The target is a SAV-6107-like HEPN domain-containing protein from Nocardiaceae, possibly just one domain of it: MQAAGERDPRERFRTAYLAALRGAGAVIALTGADNAPRARSRNAWVLMQGAAPEFTMWADYFSSRSELRAALEAGLDRDVDDDEADEFSSRVGAFLHDVEDLLSASARLRPAPGWTGGLTG

The starting design is a 66-residue minibinder: MSDDEDEELLKILMSILEKAVKRLDKALESNDDEDITSIFAIIMEILDVATFLYMRIRRRRRRRRR

A model of the two together, with the target as the first chain:
């Protein structure tokens, strides 16, 4: 019998969200300096949308989940069932495949180290 | 199953790391310090979450074997 925490869909959601945040950091680094010279936000989805407009639908999707993520990080007892966590993880996987494709393109990288280390979502 | 999703995410993250290392090799050949720094940052950030995910998968495997 597995421990409840390891099967907890809320923990699975939070981990998938973290992976998405790191993917956004990569998108920003790969595309971002020319597109976000006046970035006033540390919000990953705002920065990603500004740096890479082709990722706007992903930024909207993950932004719509940011309140749930914040509630779960604060320890609030929000209902997330297995189906919701599975769907979210699948969407993160699809986003990360698009990040992988961007990384495989021959586009120049942009300076990012001060940018990505402080991202939030 | 939830274990499958964690493993699938780790698999994708590892593929991203492989491609990032390939771009690092190219950046090193061109001595482009901005690209080198950016690619190292990508690798470090992705590896951090991949490590976290692997440790969770490993804990689940250890518990199943008891």
């Amino acid at each position: 019998m597995q421990a409840a925490g390891e099967r907890d869909p809320r923990e699975r959601f939070r981990t998938a969200y973290l992976a998405a945040l790191r993917g956004a950091g990569a998108v920003i680094a790969l595309t971002g300096a020319d597109n976000a010279p006046r970035a006033r936000s540390r919000n990953a989805w705002v920065l990603m949308q500004g740096a890479a407009p082709e990722f706007t639908m992903w930024a909207d999707y993950f932004s719509s989940r940011s309140e749930l993520r914040a509630a779960l990080e604060a320890g609030l007892d929000r209902d997330v069932d297995d189906d919701e966590a599975d769907e979210f993880s699948s969407r993160v996987g699809a986003f990360l495949h698009d990040v992988e494709d961007l990384l495989s393109a021959s586009a120049r990288l942009r300076p990012a180290p001060g940018w990505t280390g402080g991202l939030t979502g | 199953m939830s274990d499958d999703e964690d493993e699938e995410l780790l698999k994708i993250l590892m593929s991203i790391l492989e491609k990032a290392v390939k771009r690092l090799d190219k950046a090193l050949e061109s001595n482009d310090d901005e690209d080198i720094t950016s690619i190292f940052a990508i690798i470090m950030e992705i590896l951090d979450v991949a490590t976290f995910l692997y440790m969770r998968i490993r804990r689940r495997r250890r518990r199943r074997r008891r």

The site is a helical surface, which the binder covers with two helices of its own. The first lies along target Val92, Leu96, Glu100 and Leu103, while the second crosses Leu30, Ala26, Arg22 and Thr15 to reach Glu6. All structures and outcomes here are computed predictions, and none comes from a laboratory measurement.

## Mutant 1: position 5

What happens if we change glutamate 5 to leucine in the binder's first helix?

Result: The modelled interaction gets stronger. Glu5 touches target Ser89 but sits close to Asp86, another negative charge. Leu5 packs against Asp86, Ser89 and Ser90, so the gain probably comes from replacing repulsion with a snug neutral contact. Elsewhere, binder Ile16 reaches target Val99, while the salt bridges from binder Lys19 to Glu100 and binder Glu45 to Arg22 are lost. This mutant becomes the running best.

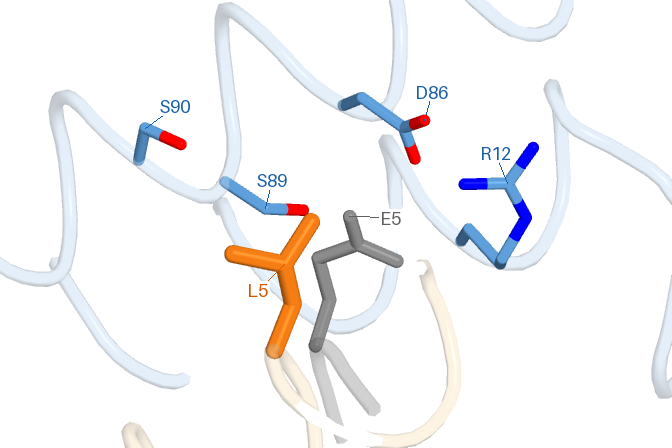
Glutamate 5 to leucine near target Asp86, Ser89 and Ser90, with the old side chain gray, the new one orange and target residues blue. Each close-up shows one of several predicted models, with close polar atoms joined by dashes; the text goes by what most predictions agree on, which may be fewer bonds.

## Mutant 2: position 34

Does changing glutamate 34 to asparagine, in the second helix, make a difference?

Result: The modelled interaction is about the same. Neither Glu34 in the running best nor its neutral replacement holds a steady contact with the target. We keep Glu34.

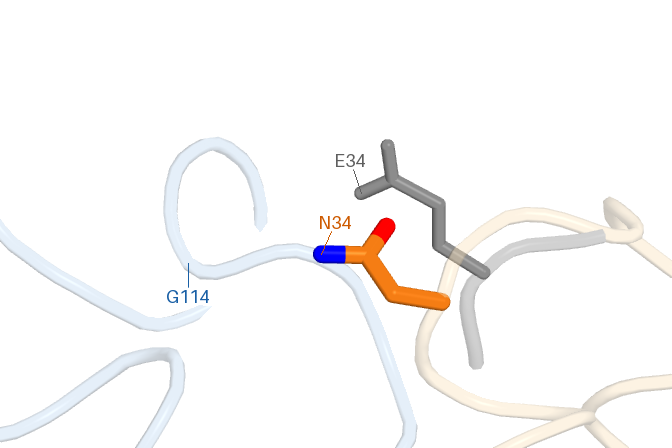
Glutamate 34 to asparagine, with target Gly114.

## Mutant 3: position 60

How about arginine 60 to tryptophan, late in the second helix?

Result: Predicted binding hardly moves. Arg60 only grazes target Glu6, whereas the broad tryptophan ring lies against Gly5, Glu6 and Arg7. The binder also shifts, gaining a salt bridge from its Asp6 to target Arg7 but losing contacts such as Ile16 with target Val99. These gains and losses may cancel, and Arg60 stays.

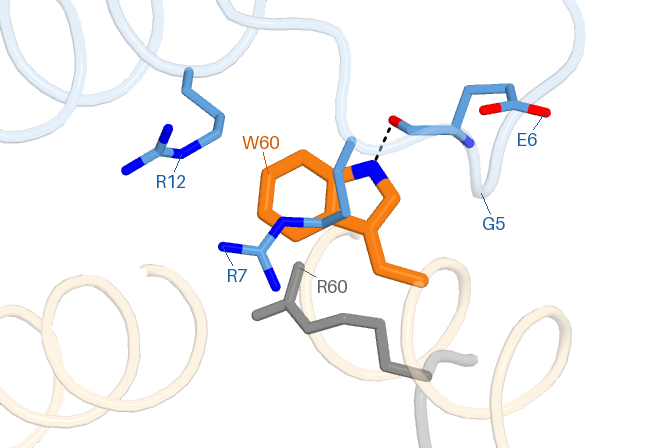
Arginine 60 to tryptophan, with target Gly5, Glu6, Arg7 and Arg12.

## Mutant 4: position 32

What does aspartate 32 to leucine do in the loop between the binder's helices?

Result: The mutant is expected to bind about as well as the running best. Neither side chain settles against the target, so the new hydrophobic group has no partner there. Asp32 remains.

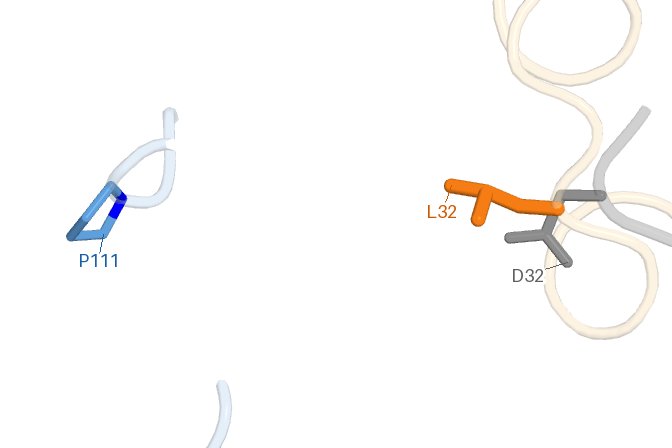
Aspartate 32 to leucine, with target Pro111.

## Mutant 5: position 32

And if we change aspartate 32 to phenylalanine?

Result: The modelled interaction again holds level. Even an aromatic ring finds no lasting contact, which suggests that this loop position lies outside the interface. The running best stands.

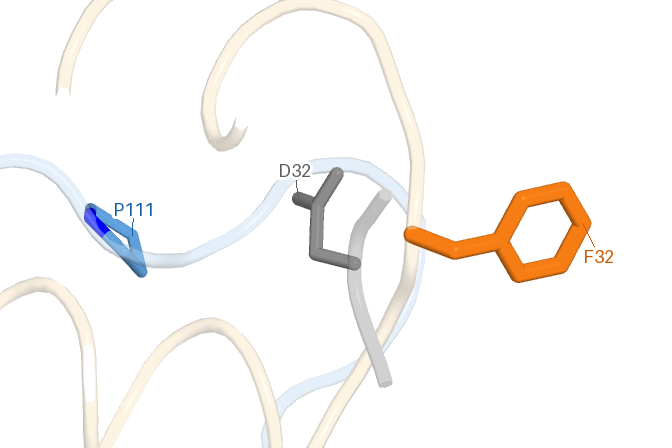
Aspartate 32 to phenylalanine, with target Pro111.

## Mutant 6: position 38

What follows from serine 38 to isoleucine in the second helix?

Result: Predicted binding is essentially unchanged. Ser38 has no steady partner, while the larger, nonpolar Ile38 rests on target Ala29. The pose shifts, however, and binder Ile42 takes over the contact with target Leu30 from Ile39 while leaving Gly25. The packing seems merely to be redistributed, and we keep serine.

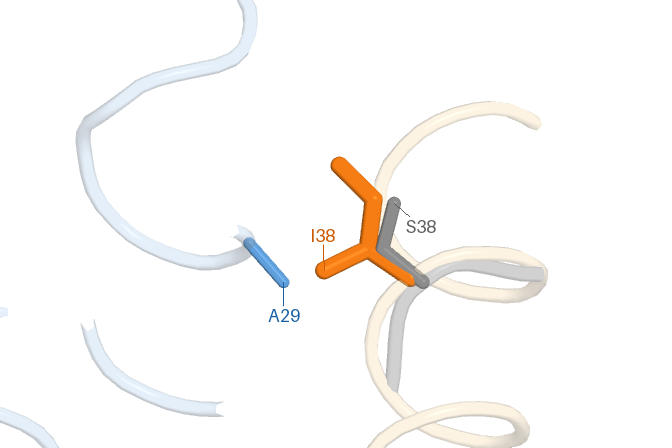
Serine 38 to isoleucine beside target Ala29, with the old binder laid onto the new pose.

## Mutant 7: position 35

Does it matter if we change aspartate 35 to glutamate, one carbon longer?

Result: The modelled interaction is neither stronger nor weaker. Asp35 touches target Pro111, and Glu35 has no regular contact. Since it can be lost without cost, the proline contact probably contributes little. Asp35 stays.

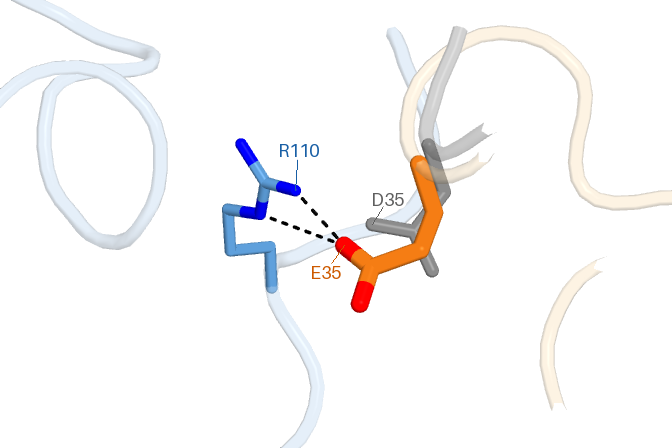
Aspartate 35 to glutamate, with target Arg110 and the old binder laid onto the new pose.

## Mutant 8: position 19

Back in the first helix, what is the effect of lysine 19 to serine?

Result: This mutant is expected to be a weaker binder. Lys19 stretches across target Leu103 and Ser104, but the short serine reaches only Leu103. Lysine's long carbon chain makes a good packing surface, and its loss is the likely cost. We retain Lys19.

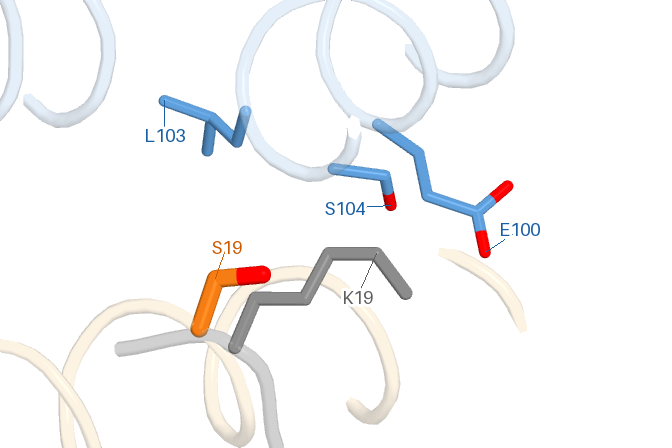
Lysine 19 to serine, with target Glu100, Leu103 and Ser104.

## Mutant 9: position 45

What should we expect from glutamate 45 to threonine, midway along the second helix?

Result: The modelled interaction gets weaker. Both residues lie against target Arg22, but only glutamate offers it an opposite charge. That attraction may matter even though the running best shows no salt bridge here. Binder Ile16 and Arg23 also lose touch with target Val99 and Leu30, respectively. Glu45 is kept.

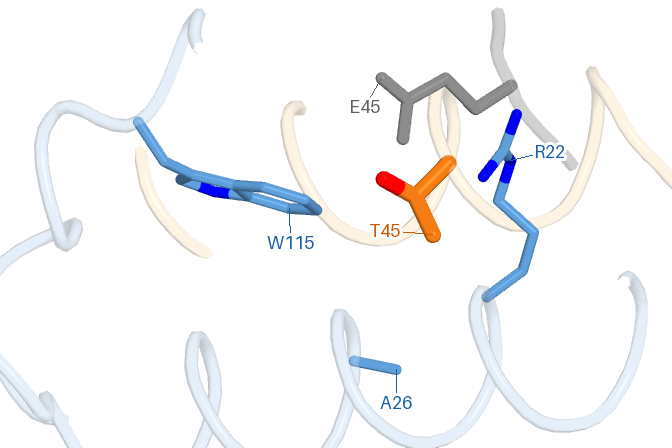
Glutamate 45 to threonine, with target Arg22, Ala26 and Trp115.

## Mutant 10: position 12

How does the binder respond to isoleucine 12 to threonine in its first helix?

Result: Weaker binding is predicted. Ile12 packs against target Gly93, Leu96 and His97, and Thr12 keeps the latter two but loses Gly93. Threonine has the same branching as isoleucine but carries a hydroxyl, which may be poorly accommodated beside Leu96. The running best is unchanged.

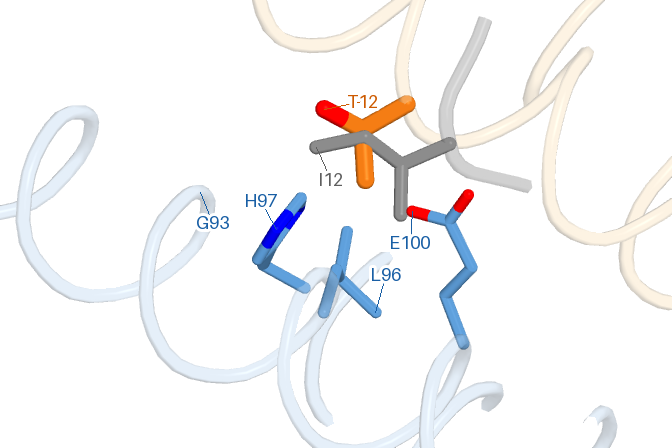
Isoleucine 12 to threonine, with target Gly93, Leu96, His97 and Glu100.

## Mutant 11: position 34

What about glutamate 34 to aspartate, which shortens the side chain and keeps its charge?

Result: The computed interaction stays where it is. Like glutamate and asparagine, aspartate makes no consistent contact with the target from here. We leave Glu34 in place.

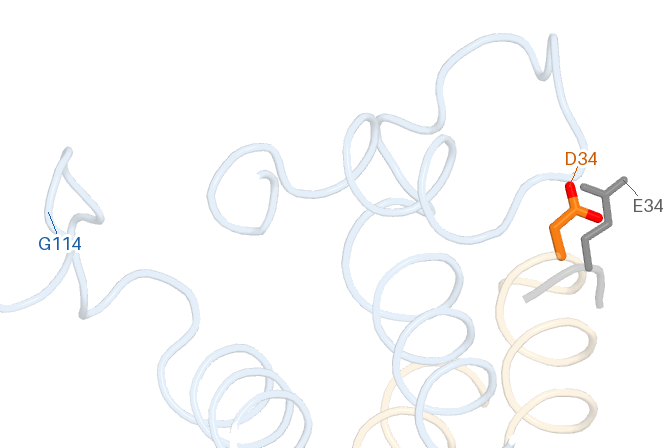
Glutamate 34 to aspartate, with target Gly114.

## Mutant 12: position 45

What happens when we reverse a charge, changing glutamate 45 to lysine?

Result: The mutant is expected to be a far weaker binder. Glu45 lies against target Arg22, but with lysine the prediction finds no reliable placement for the binder, so new contacts cannot be read. Repulsion from Arg22 is a plausible cause, and it fits the order at this position: negative first, then neutral, then positive. Glu45 stays.

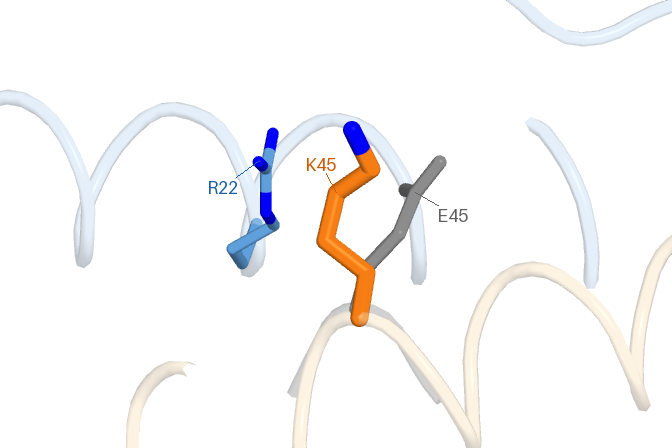
Glutamate 45 to lysine beside target Arg22, with the mutant laid onto the earlier design's pose.

## Mutant 13: position 12

Suppose we remove a side chain altogether: what does isoleucine 12 to glycine do?

Result: The modelled interaction gets stronger. In place of isoleucine's packing on target Gly93, Leu96 and His97, Gly12 only brushes Leu96. Binder Lys19 regains its salt bridge to target Glu100, while binder Ser15 loses its hydrogen bond to that residue.

The contacts do not explain this well, because the bridge also returns with threonine, which is predicted to weaken binding. Perhaps having no branched side chain here lets the helices settle together more comfortably. This mutant, carrying Leu5 and Gly12, becomes the running best.

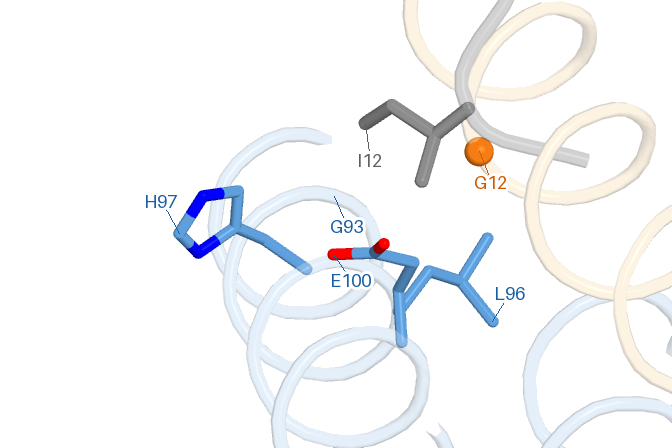
Isoleucine 12 to glycine, with target Gly93, Leu96, His97 and Glu100.

## Mutant 14: position 49

How does valine 49 to phenylalanine fare in the second helix?

Result: The modelled interaction gets much weaker. Val49 fits against target Ala19 and Arg22. Phe49 touches these and Thr15 too, but the binder shifts, losing the contacts of its Leu5 with target Ser90 and its Leu53 with Thr15, along with Arg59's salt bridge to Glu6. The ring is probably too large for the space and displaces the binder. We keep valine.

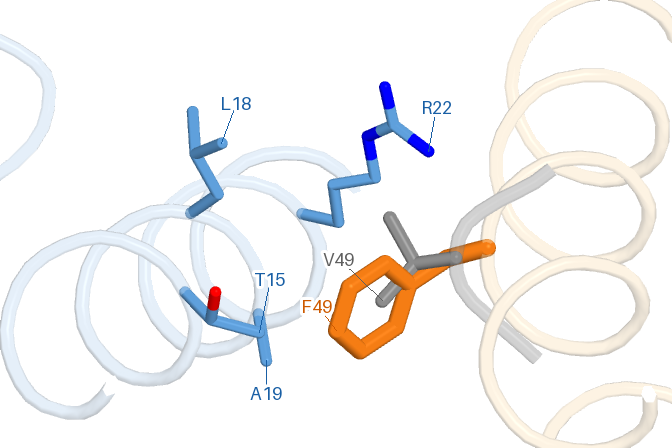
Valine 49 to phenylalanine, with target Thr15, Leu18, Ala19 and Arg22.

## Mutant 15: position 56

Farther along that helix, what comes of arginine 56 to methionine?

Result: We get what is expected to be a weaker binder. Arg56 packs against target Glu6 and Thr15 and hydrogen-bonds to Thr15. Methionine, long but uncharged, makes no stable contact, and the salt bridges from binder Arg59 and Arg63 to Glu6 disappear too. Arg56 therefore seems to anchor this end of the helix, and it stays.

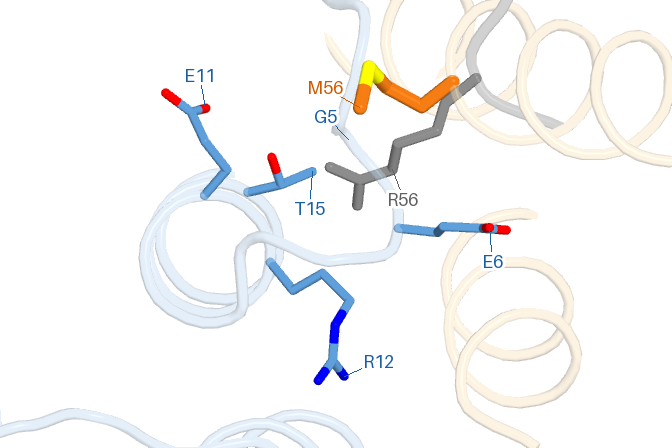
Arginine 56 to methionine, with target Glu6, Glu11, Arg12 and Thr15.

## Mutant 16: position 38

What if we take away a hydroxyl, changing serine 38 to alanine?

Result: The predicted strength is much the same. In the running best, Ser38 just skims target Ala29, and alanine does likewise. Together with the isoleucine mutant, this suggests a tolerant position at the rim. Ser38 remains.

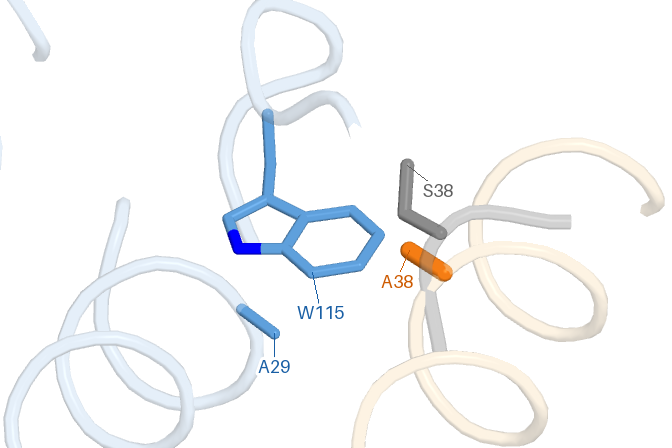
Serine 38 to alanine, with target Ala29 and Trp115.

## Mutant 17: position 35

How does the charge reversal of aspartate 35 to lysine turn out?

Result: It leaves the modelled interaction about as strong as before. Asp35 now has only a glancing contact with target Ala29, and Lys35 has no steady one. Unlike position 45, this position has no charged partner, which probably explains its indifference. We keep aspartate.

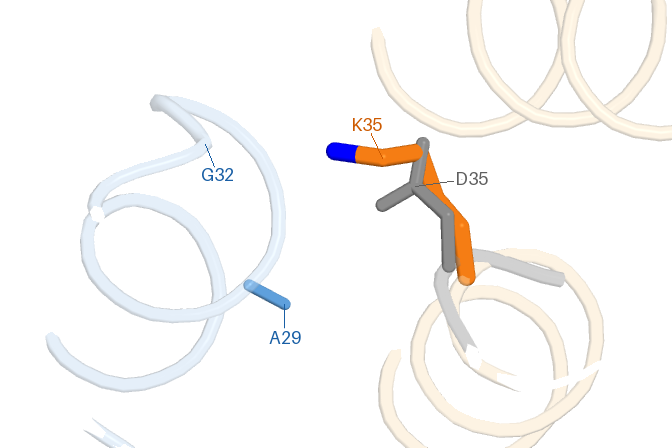
Aspartate 35 to lysine, with target Ala29 and Gly32.

## Mutant 18: position 49

What does valine 49 to threonine do, given their similar size?

Result: Binding is expected to be comparable. Thr49 keeps valine's contacts with target Ala19 and Arg22, adds Leu18 and hydrogen-bonds to Arg22, while binder Glu45 recovers its salt bridge to that arginine. These bonds may only repay the cost of taking polar groups out of water. Set beside phenylalanine, this suggests that size matters more than polarity here. Val49 stays.

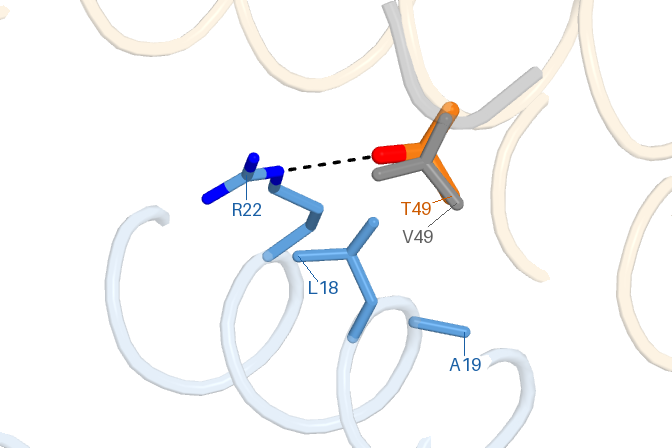
Valine 49 to threonine, with target Leu18, Ala19 and Arg22.

## Mutant 19: position 16

Does exchanging isomers, isoleucine 16 to leucine, matter in the first helix?

Result: The modelled interaction weakens. Ile16 sits on the nonpolar pair of target Leu96 and Val99. Leucine, which branches farther from the backbone, keeps Val99 but trades Leu96 for the charged Glu100, probably a poorer match. Ile16 is retained.

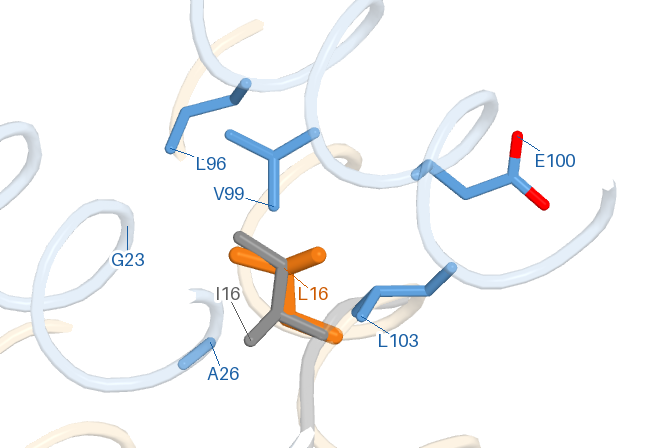
Isoleucine 16 to leucine, with target Leu96, Val99, Glu100 and Leu103.

## What this target wants

The best design overall is mutant 13, which combines glutamate 5 to leucine with isoleucine 12 to glycine. It is expected to be a much stronger binder than the start, and its interface is predicted with confidence.

Its sequence is: MSDDLDEELLKGLMSILEKAVKRLDKALESNDDEDITSIFAIIMEILDVATFLYMRIRRRRRRRRR

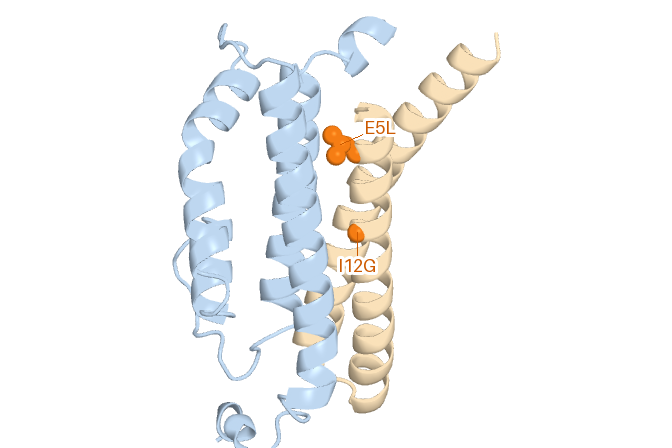
The whole final complex, with the target pale blue, the binder pale orange and the positions that differ from the start as orange spheres.

On the binder's first helix, the predictions favor leucine over an acidic residue at position 5, beside target Asp86. They favor glycine at 12, for reasons that remain unclear, isoleucine at 16 against target Leu96 and Val99, and a long lysine at 19 that reaches target Glu100, Leu103 and Ser104. Binder Leu9, Leu13 and Arg23 also contact the target, though no mutant tests them.

On the second helix, they favor a negative charge at 45 facing target Arg22, a compact valine or threonine at 49 against Ala19, and arginine at 56 to hydrogen-bond with Thr15. Binder Ile39, Ile42, Phe52 and Leu53 add nonpolar packing, and Arg59 and Arg63 pair with target Glu6, all likewise untested. The changes tried at 32, 34, 35, 38 and 60 make little predicted difference.

Above all, the predictions argue against a positive charge at 45 and a bulky ring at 49. They also disfavor threonine at 12 or 45, leucine at 16, serine at 19 and methionine at 56. On this surface, matching charge and shape appears to count for more than simply adding contacts.